# Fitting a nanobody to the charged helices of a DUF6973 domain

How can a binder cover a surface where acidic, basic and oily side chains sit side by side? A charge that pairs with one neighbor may repel the next, and covering a polar group costs it the water around it. That is the problem posed by a largely helical site on a DUF6973 domain-containing protein from Aquimarina. The binder is a 122-residue nanobody.

Target sequence: MNIWRVIKGLAFKELRRLALLFIRHPLKIYPTFRATKETIAICDRLYDKVHHGHGPANAFRHALWNALIARHAYAITGNAEAAASWVKQFTDLHEELSPNNAIEKAMDLHNNRIGRELFLMNPENSTAAIMELIRSQVAEAVLISKQQDIKKYPNQLICIE

Starting nanobody: QVQLVETGGGLVQAGGSLRLSCAASGNTKYILERGWYRQAPGKQRELVAAIRIDGETDYADSVQGRFTISRDNAKNAVYLQMNSLTPEDTAVYFCNAQRYSGKRLTRQDDYWGQGTQVTVSS

The structures and binding effects described here are a prediction model's presumably sensible estimates, and none has been measured. Numbering is sequential along each chain and follows no antibody scheme. Every substitution is in the nanobody, and each variant is built from and compared with the running best.

At the start, CDR1 residues Tyr30 and Leu32 lie against target Met121 and Glu117. In CDR2, Arg52, Asp54 and Glu56 form salt bridges, while Ile53 rests on target Glu117 and Leu120. CDR3 supplies another salt bridge through Arg104 and nonpolar contact through Leu105.

## Arg52 to Val

Changing Arg52 to Val in CDR2 decreases predicted affinity. The arginine pairs with target Glu117 and hydrogen-bonds to target Asn155, despite lying near the positive target Arg113. Valine can make neither bond, and the variant has no reliable pose, suggesting that those bonds outweigh the repulsion.

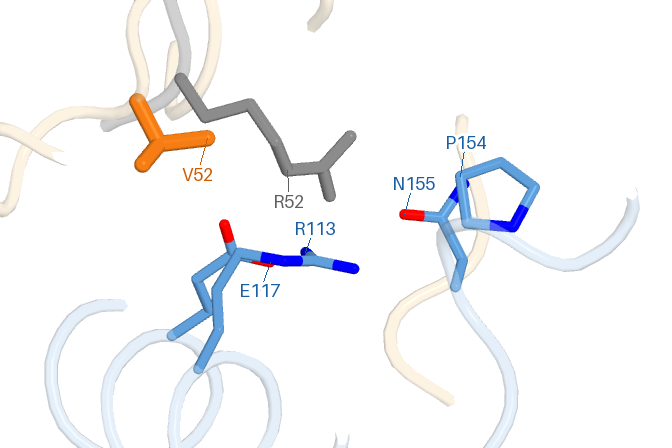
Arg52 to Val near target Arg113, Glu117 and Asn155, with the old side chain gray, the new one orange and target residues blue. Throughout, dashed lines are the polar contacts of just the one model drawn; some don't hold up in repeat predictions, and the text doesn't count them.

## Arg104 to Tyr

Predicted affinity increases greatly with Arg104 to Tyr in CDR3. A salt bridge to target Glu140 gives way to packing on target Ser136 and Glu140. Exposed ion pairs compete with water, so a broad ring lying against the helix may be worth more. Elsewhere, nanobody Tyr30 gains a hydrogen bond to target Asn122, while nanobody Glu56 loses its salt bridge to target Lys88. This variant becomes the running best.

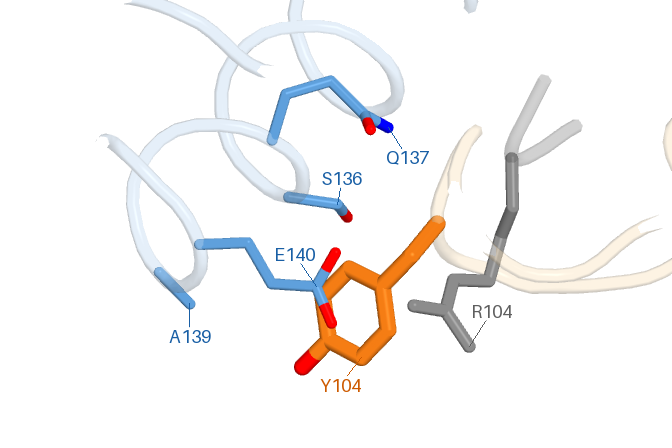
Arg104 to Tyr beside target Ser136, Gln137, Ala139 and Glu140.

## Arg52 to Tyr and Ile53 to Tyr

Together, Arg52 to Tyr and Ile53 to Tyr sharply decrease predicted affinity. The binder can no longer be placed with confidence. The pair removes both the charge facing target Glu117 and the compact side chain resting on target Glu117, Leu120 and Met121. Either loss could be responsible.

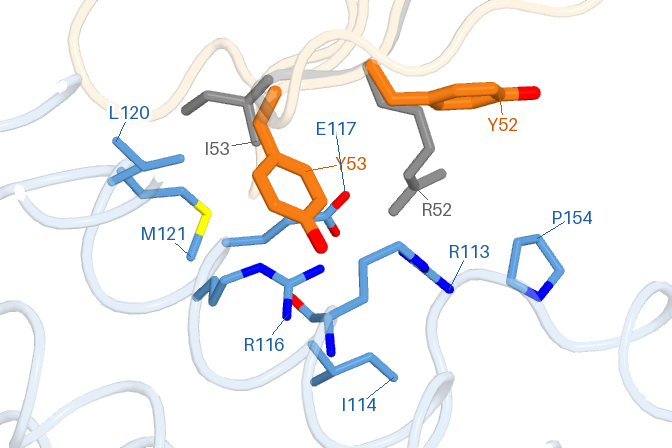
Arg52 to Tyr and Ile53 to Tyr, overlaid on the earlier pose near target Glu117, Leu120 and Met121.

## Leu32 to Phe and Ile53 to Asp

With Leu32 to Phe and Ile53 to Asp, predicted affinity decreases steeply. Both original residues touch target Glu117, and no dependable pose remains. Aspartate would bring a negative charge to an acidic and oily patch, and phenylalanine would need more room, but their effects cannot be separated.

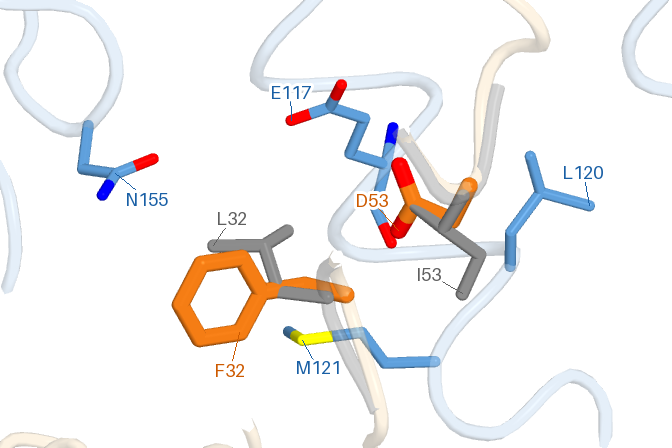
Leu32 to Phe and Ile53 to Asp, superimposed on the earlier pose by target Glu117, Leu120 and Met121.

## Lys29 to Ser

Lys29 to Ser in CDR1 causes a large decrease in predicted affinity. The lysine only grazes target Met121 and Asn122, yet the serine variant has no well-defined pose. Such faint contacts do not explain the result.

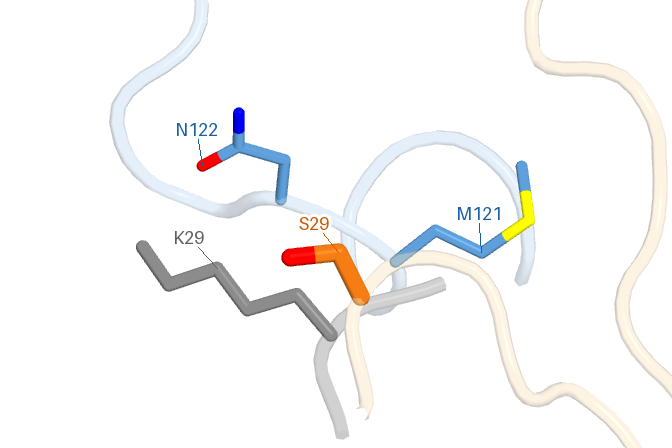
Lys29 to Ser, laid onto the earlier pose beside target Met121 and Asn122.

## Arg52 to His and Ile53 to His

Predicted affinity decreases markedly for Arg52 to His with Ile53 to His. The placement again becomes uncertain. Histidine is shorter than arginine and mostly uncharged at neutral pH, so it is probably a weak partner for target Glu117. It is also more polar than the isoleucine that covers target Leu120 and Met121.

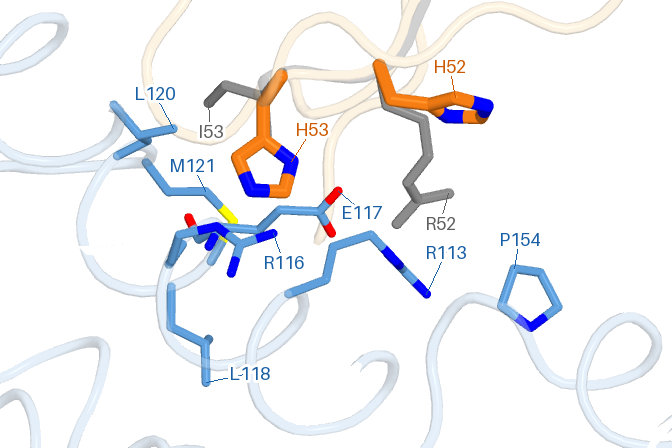
Arg52 to His and Ile53 to His, overlaid on the earlier pose near target Glu117, Leu120 and Met121.

## Asp54 to Glu

Asp54 to Glu in CDR2 decreases predicted affinity. Both acids pair with target Arg116 and sit close to the like charge of target Glu117, but the packing moves from target Arg113 and Glu117 to Arg116 and Leu120. Meanwhile, nanobody Tyr104 loses contact with target Glu140 and nanobody Leu105 loses a backbone hydrogen bond to target Gln137. The cost may therefore lie in CDR3.

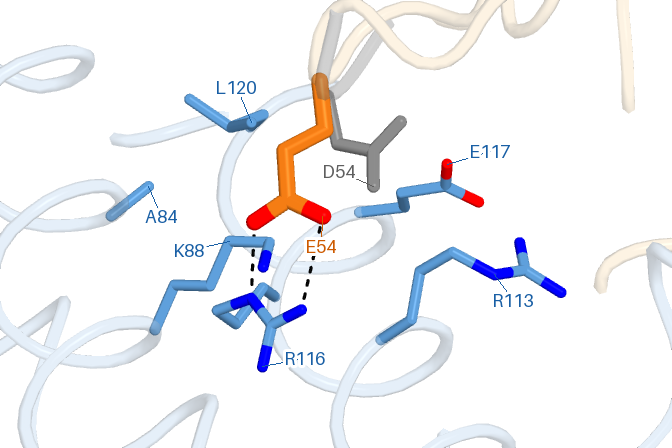
Asp54 to Glu among target Arg113, Arg116, Glu117 and Leu120.

## Tyr104 to Ser

Predicted affinity decreases when Tyr104 is changed to Ser. Serine hydrogen-bonds to target Glu140 but gives up the ring's packing on that residue and target Ser136. As with arginine, a polar link to the glutamate seems to be worth less than covering the surface.

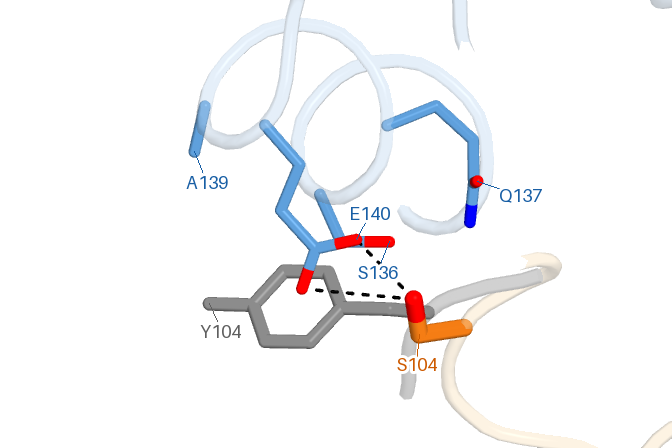
Tyr104 to Ser next to target Ser136 and Glu140.

## Tyr30 to Trp and Tyr104 to Thr

Combining Tyr30 to Trp with Tyr104 to Thr greatly decreases predicted affinity. No convincing pose emerges. Tryptophan changes the size and bonding geometry of a residue that lies on target Met121 and hydrogen-bonds to target Asn122, while threonine removes the ring from CDR3. Either could unsettle the complex.

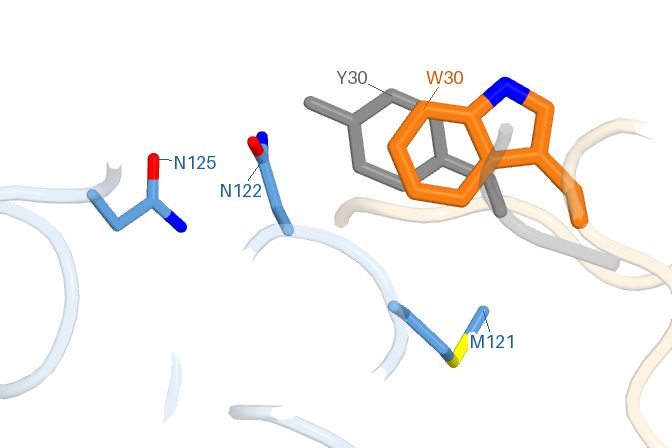
Tyr30 to Trp near target Met121, Asn122 and Asn125.

## Glu33 to Asn and Asp54 to Glu

Glu33 to Asn together with Asp54 to Glu increases predicted affinity. Glu33, in CDR1, has no stable target contact, and Asn33 just brushes target Asn155. Glu54 again pairs with target Arg116 and packs on target Leu120. Nanobody Tyr30 and Arg52 gain hydrogen bonds to target Asn125 and the target Pro154 backbone, respectively.

Glu54 alone was unfavorable in the same background, so the gain appears to need Asn33, by itself or in partnership. Removing an acid may help the loops settle. Both substitutions enter the running best.

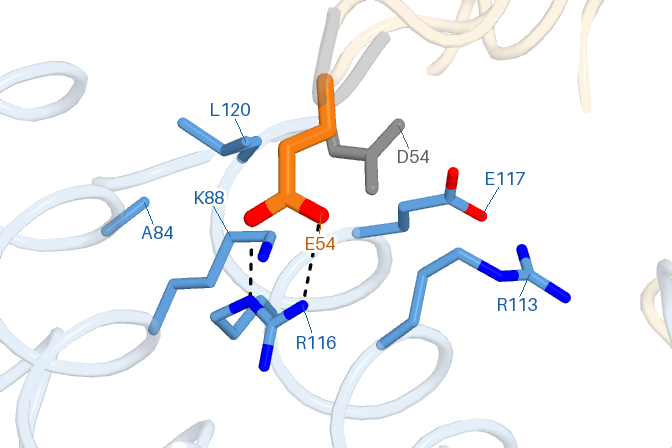
Asp54 to Glu with target Arg116, Glu117 and Leu120.

## Tyr30 to Glu and Tyr104 to Ile

The pair Tyr30 to Glu and Tyr104 to Ile decreases predicted affinity. Glu30 still touches target Met121 but lacks the tyrosine's hydrogen bonds to target Asn122 and Asn125. Ile104 keeps the packing on target Ser136 and Glu140 but misses Ala139, which the ring reaches in the running best. Both positions lose contacts, and both may contribute.

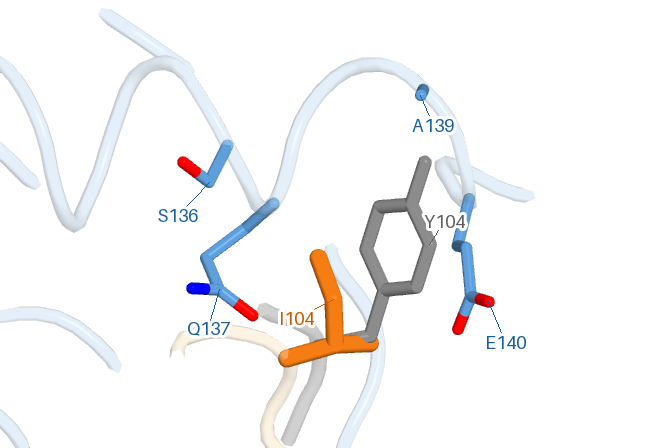
Tyr104 to Ile by target Ser136, Ala139 and Glu140.

## Asn33 to Ser and Leu105 to Tyr

A large decrease in predicted affinity follows Asn33 to Ser with Leu105 to Tyr. Ser33 loses the light touch on target Asn155. Leu105 nestles among target Leu118, Met121, Gln137 and Asn155, whereas tyrosine packs on target Leu133 instead, keeping the backbone bond to Gln137. The ring may not fit the leucine's niche, though serine could share the cost.

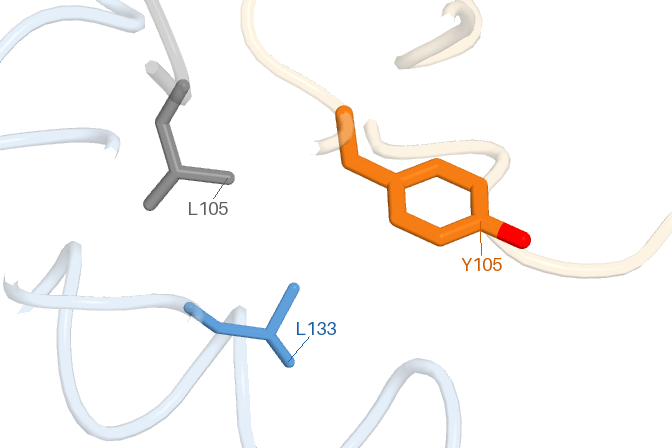
Leu105 to Tyr near target Leu133, with the previous binder laid onto the new pose.

## Tyr30 to Arg and Glu54 to Tyr

Tyr30 to Arg with Glu54 to Tyr decreases predicted affinity substantially. Arg30 retains only packing on target Met121. Tyr54 hydrogen-bonds to the backbone of target Glu81 and touches target Ala84, Ser85, Lys88 and Leu120, but the salt bridge to target Arg116 is gone. Nanobody Ile53 also lifts off target Glu117 and Leu120. The new contacts apparently cannot repay these losses.

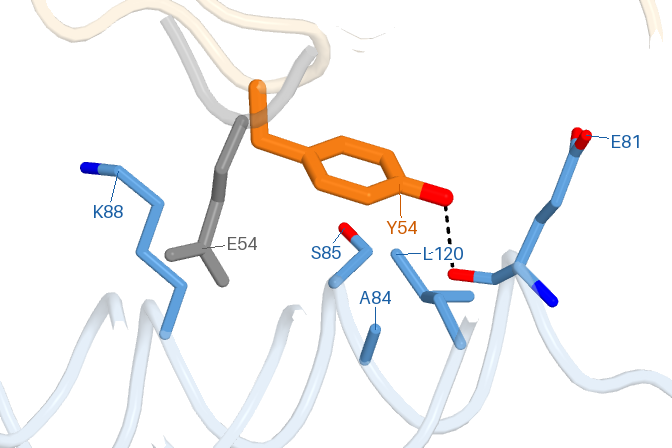
Glu54 to Tyr among target Glu81, Ala84, Lys88 and Leu120, with the previous binder superimposed on the new pose.

## Leu32 to Pro

Leu32 to Pro leaves predicted affinity essentially unchanged. Proline keeps contact with target Met121 but leaves target Glu117, on which nanobody Arg52 now packs. Leucine's contact with the glutamate thus looks dispensable. The running best retains Leu32.

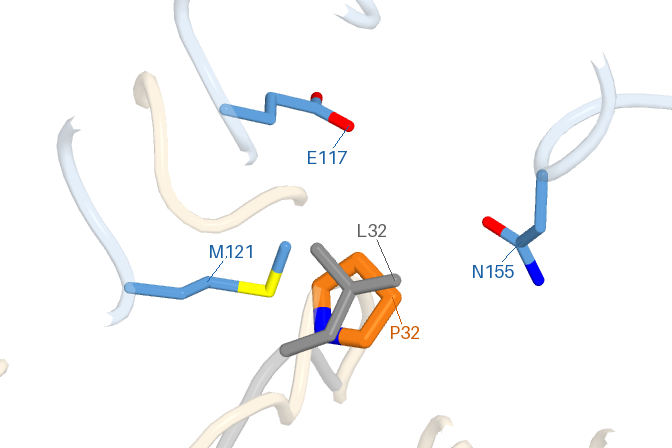
Leu32 to Pro beside target Glu117 and Met121.

## Arg107 to Tyr

Predicted affinity decreases with Arg107 to Tyr in CDR3. Neither side chain holds a lasting contact with the target. However, the adjacent nanobody Thr106 loses its hydrogen bond and packing with target Glu140, which suggests an indirect effect through loop shape.

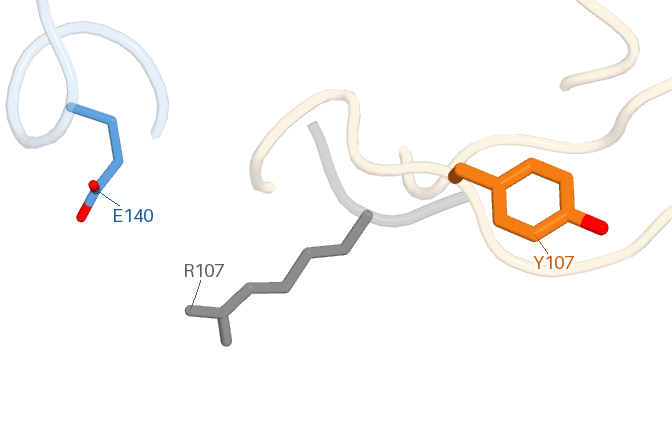
Arg107 to Tyr, shown with target Glu140.

## Lys103 to Thr and Tyr104 to His

Lys103 to Thr plus Tyr104 to His strongly decreases predicted affinity. Thr103 preserves the backbone hydrogen bond to target Gln137 but loses the packing on target Ser136. His104 only skims target Gln137, abandoning the tyrosine's patch, and nanobody Leu105 loses its own backbone bond. Shortening both side chains seems to loosen CDR3 from the helix.

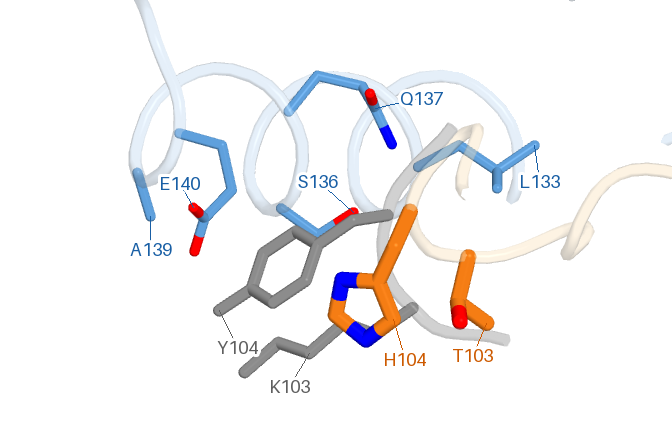
Lys103 to Thr and Tyr104 to His near target Ser136, Gln137 and Glu140.

## Asn33 to Thr and Thr106 to Leu

For Asn33 to Thr with Thr106 to Leu, predicted affinity decreases. Thr33 no longer reaches target Asn155. Leu106 still touches target Gln156, but it has no hydroxyl to bond with target Glu140 and loses the packing there too. That is a plausible cause, although the change at 33 may also matter.

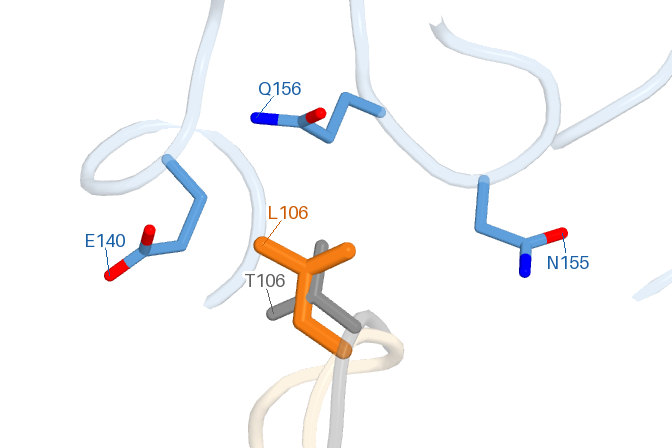
Thr106 to Leu with target Glu140, Asn155 and Gln156.

## Leu32 to Asn and Arg107 to Glu

Leu32 to Asn with Arg107 to Glu increases predicted affinity. Asn32 stays against target Met121 and hydrogen-bonds to target Glu117, offering the carboxylate a polar partner that neither leucine nor proline can provide. Glu107, like the arginine, makes no persistent contact. Some packing on target Leu118 and Met121 is lost elsewhere. The new bond is an appealing explanation, but neither substitution is tested alone. Both join the running best.

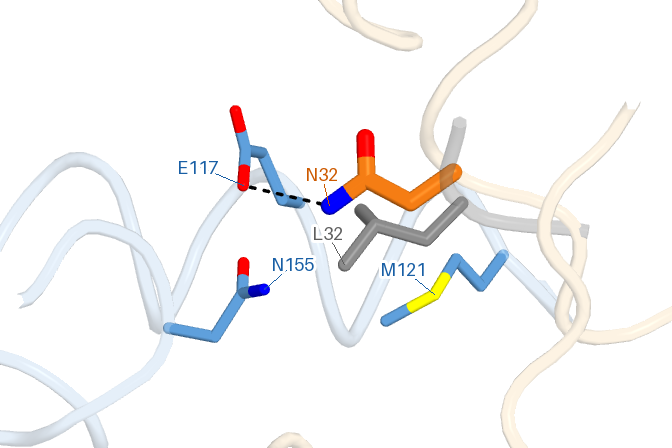
Leu32 to Asn next to target Glu117 and Met121.

## The best design overall

The best design differs from the start by Leu32 to Asn, Glu33 to Asn, Asp54 to Glu, Arg104 to Tyr and Arg107 to Glu. Its predicted affinity is far higher, and its interface is modelled with confidence.

Final nanobody: QVQLVETGGGLVQAGGSLRLSCAASGNTKYINNRGWYRQAPGKQRELVAAIRIEGETDYADSVQGRFTISRDNAKNAVYLQMNSLTPEDTAVYFCNAQRYSGKYLTEQDDYWGQGTQVTVSS

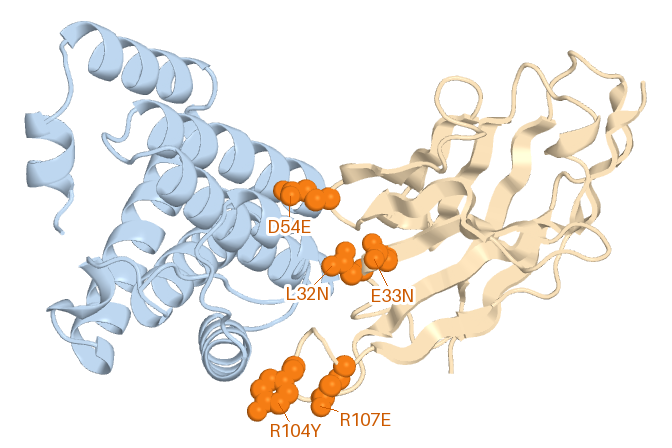
The final complex, with the target pale blue, the nanobody pale orange and the side chains that differ from the start as orange spheres.

## What the predictions favor at this site

Around target Glu117, the predictions favor arginine at nanobody position 52 for a salt bridge, compact nonpolar Ile53 over target Leu120 and Met121, and an acid at 54 facing target Arg116. Nanobody Tyr30 supplies hydrogen bonds to target Asn122 and Asn125. Asn32 with Glu107, and Asn33 with Glu54, are supported only as pairs.

Along the helix bearing target Ser136 to Glu140, the clearest preference is for tyrosine at nanobody position 104. Around it, the favored design keeps the backbone bonds from Lys103 and Leu105 to target Gln137, and the hydroxyl of Thr106 at target Glu140.

The predictions argue against removing the charge at 52 or shrinking the ring at 104. With less certainty, since the changes come in pairs, they disfavor replacing Tyr30, putting rings or an acid at 53, and putting tyrosine at 54 or 105. Residues with little direct contact also call for care: serine at 29 and tyrosine at 107 each decrease predicted affinity on their own.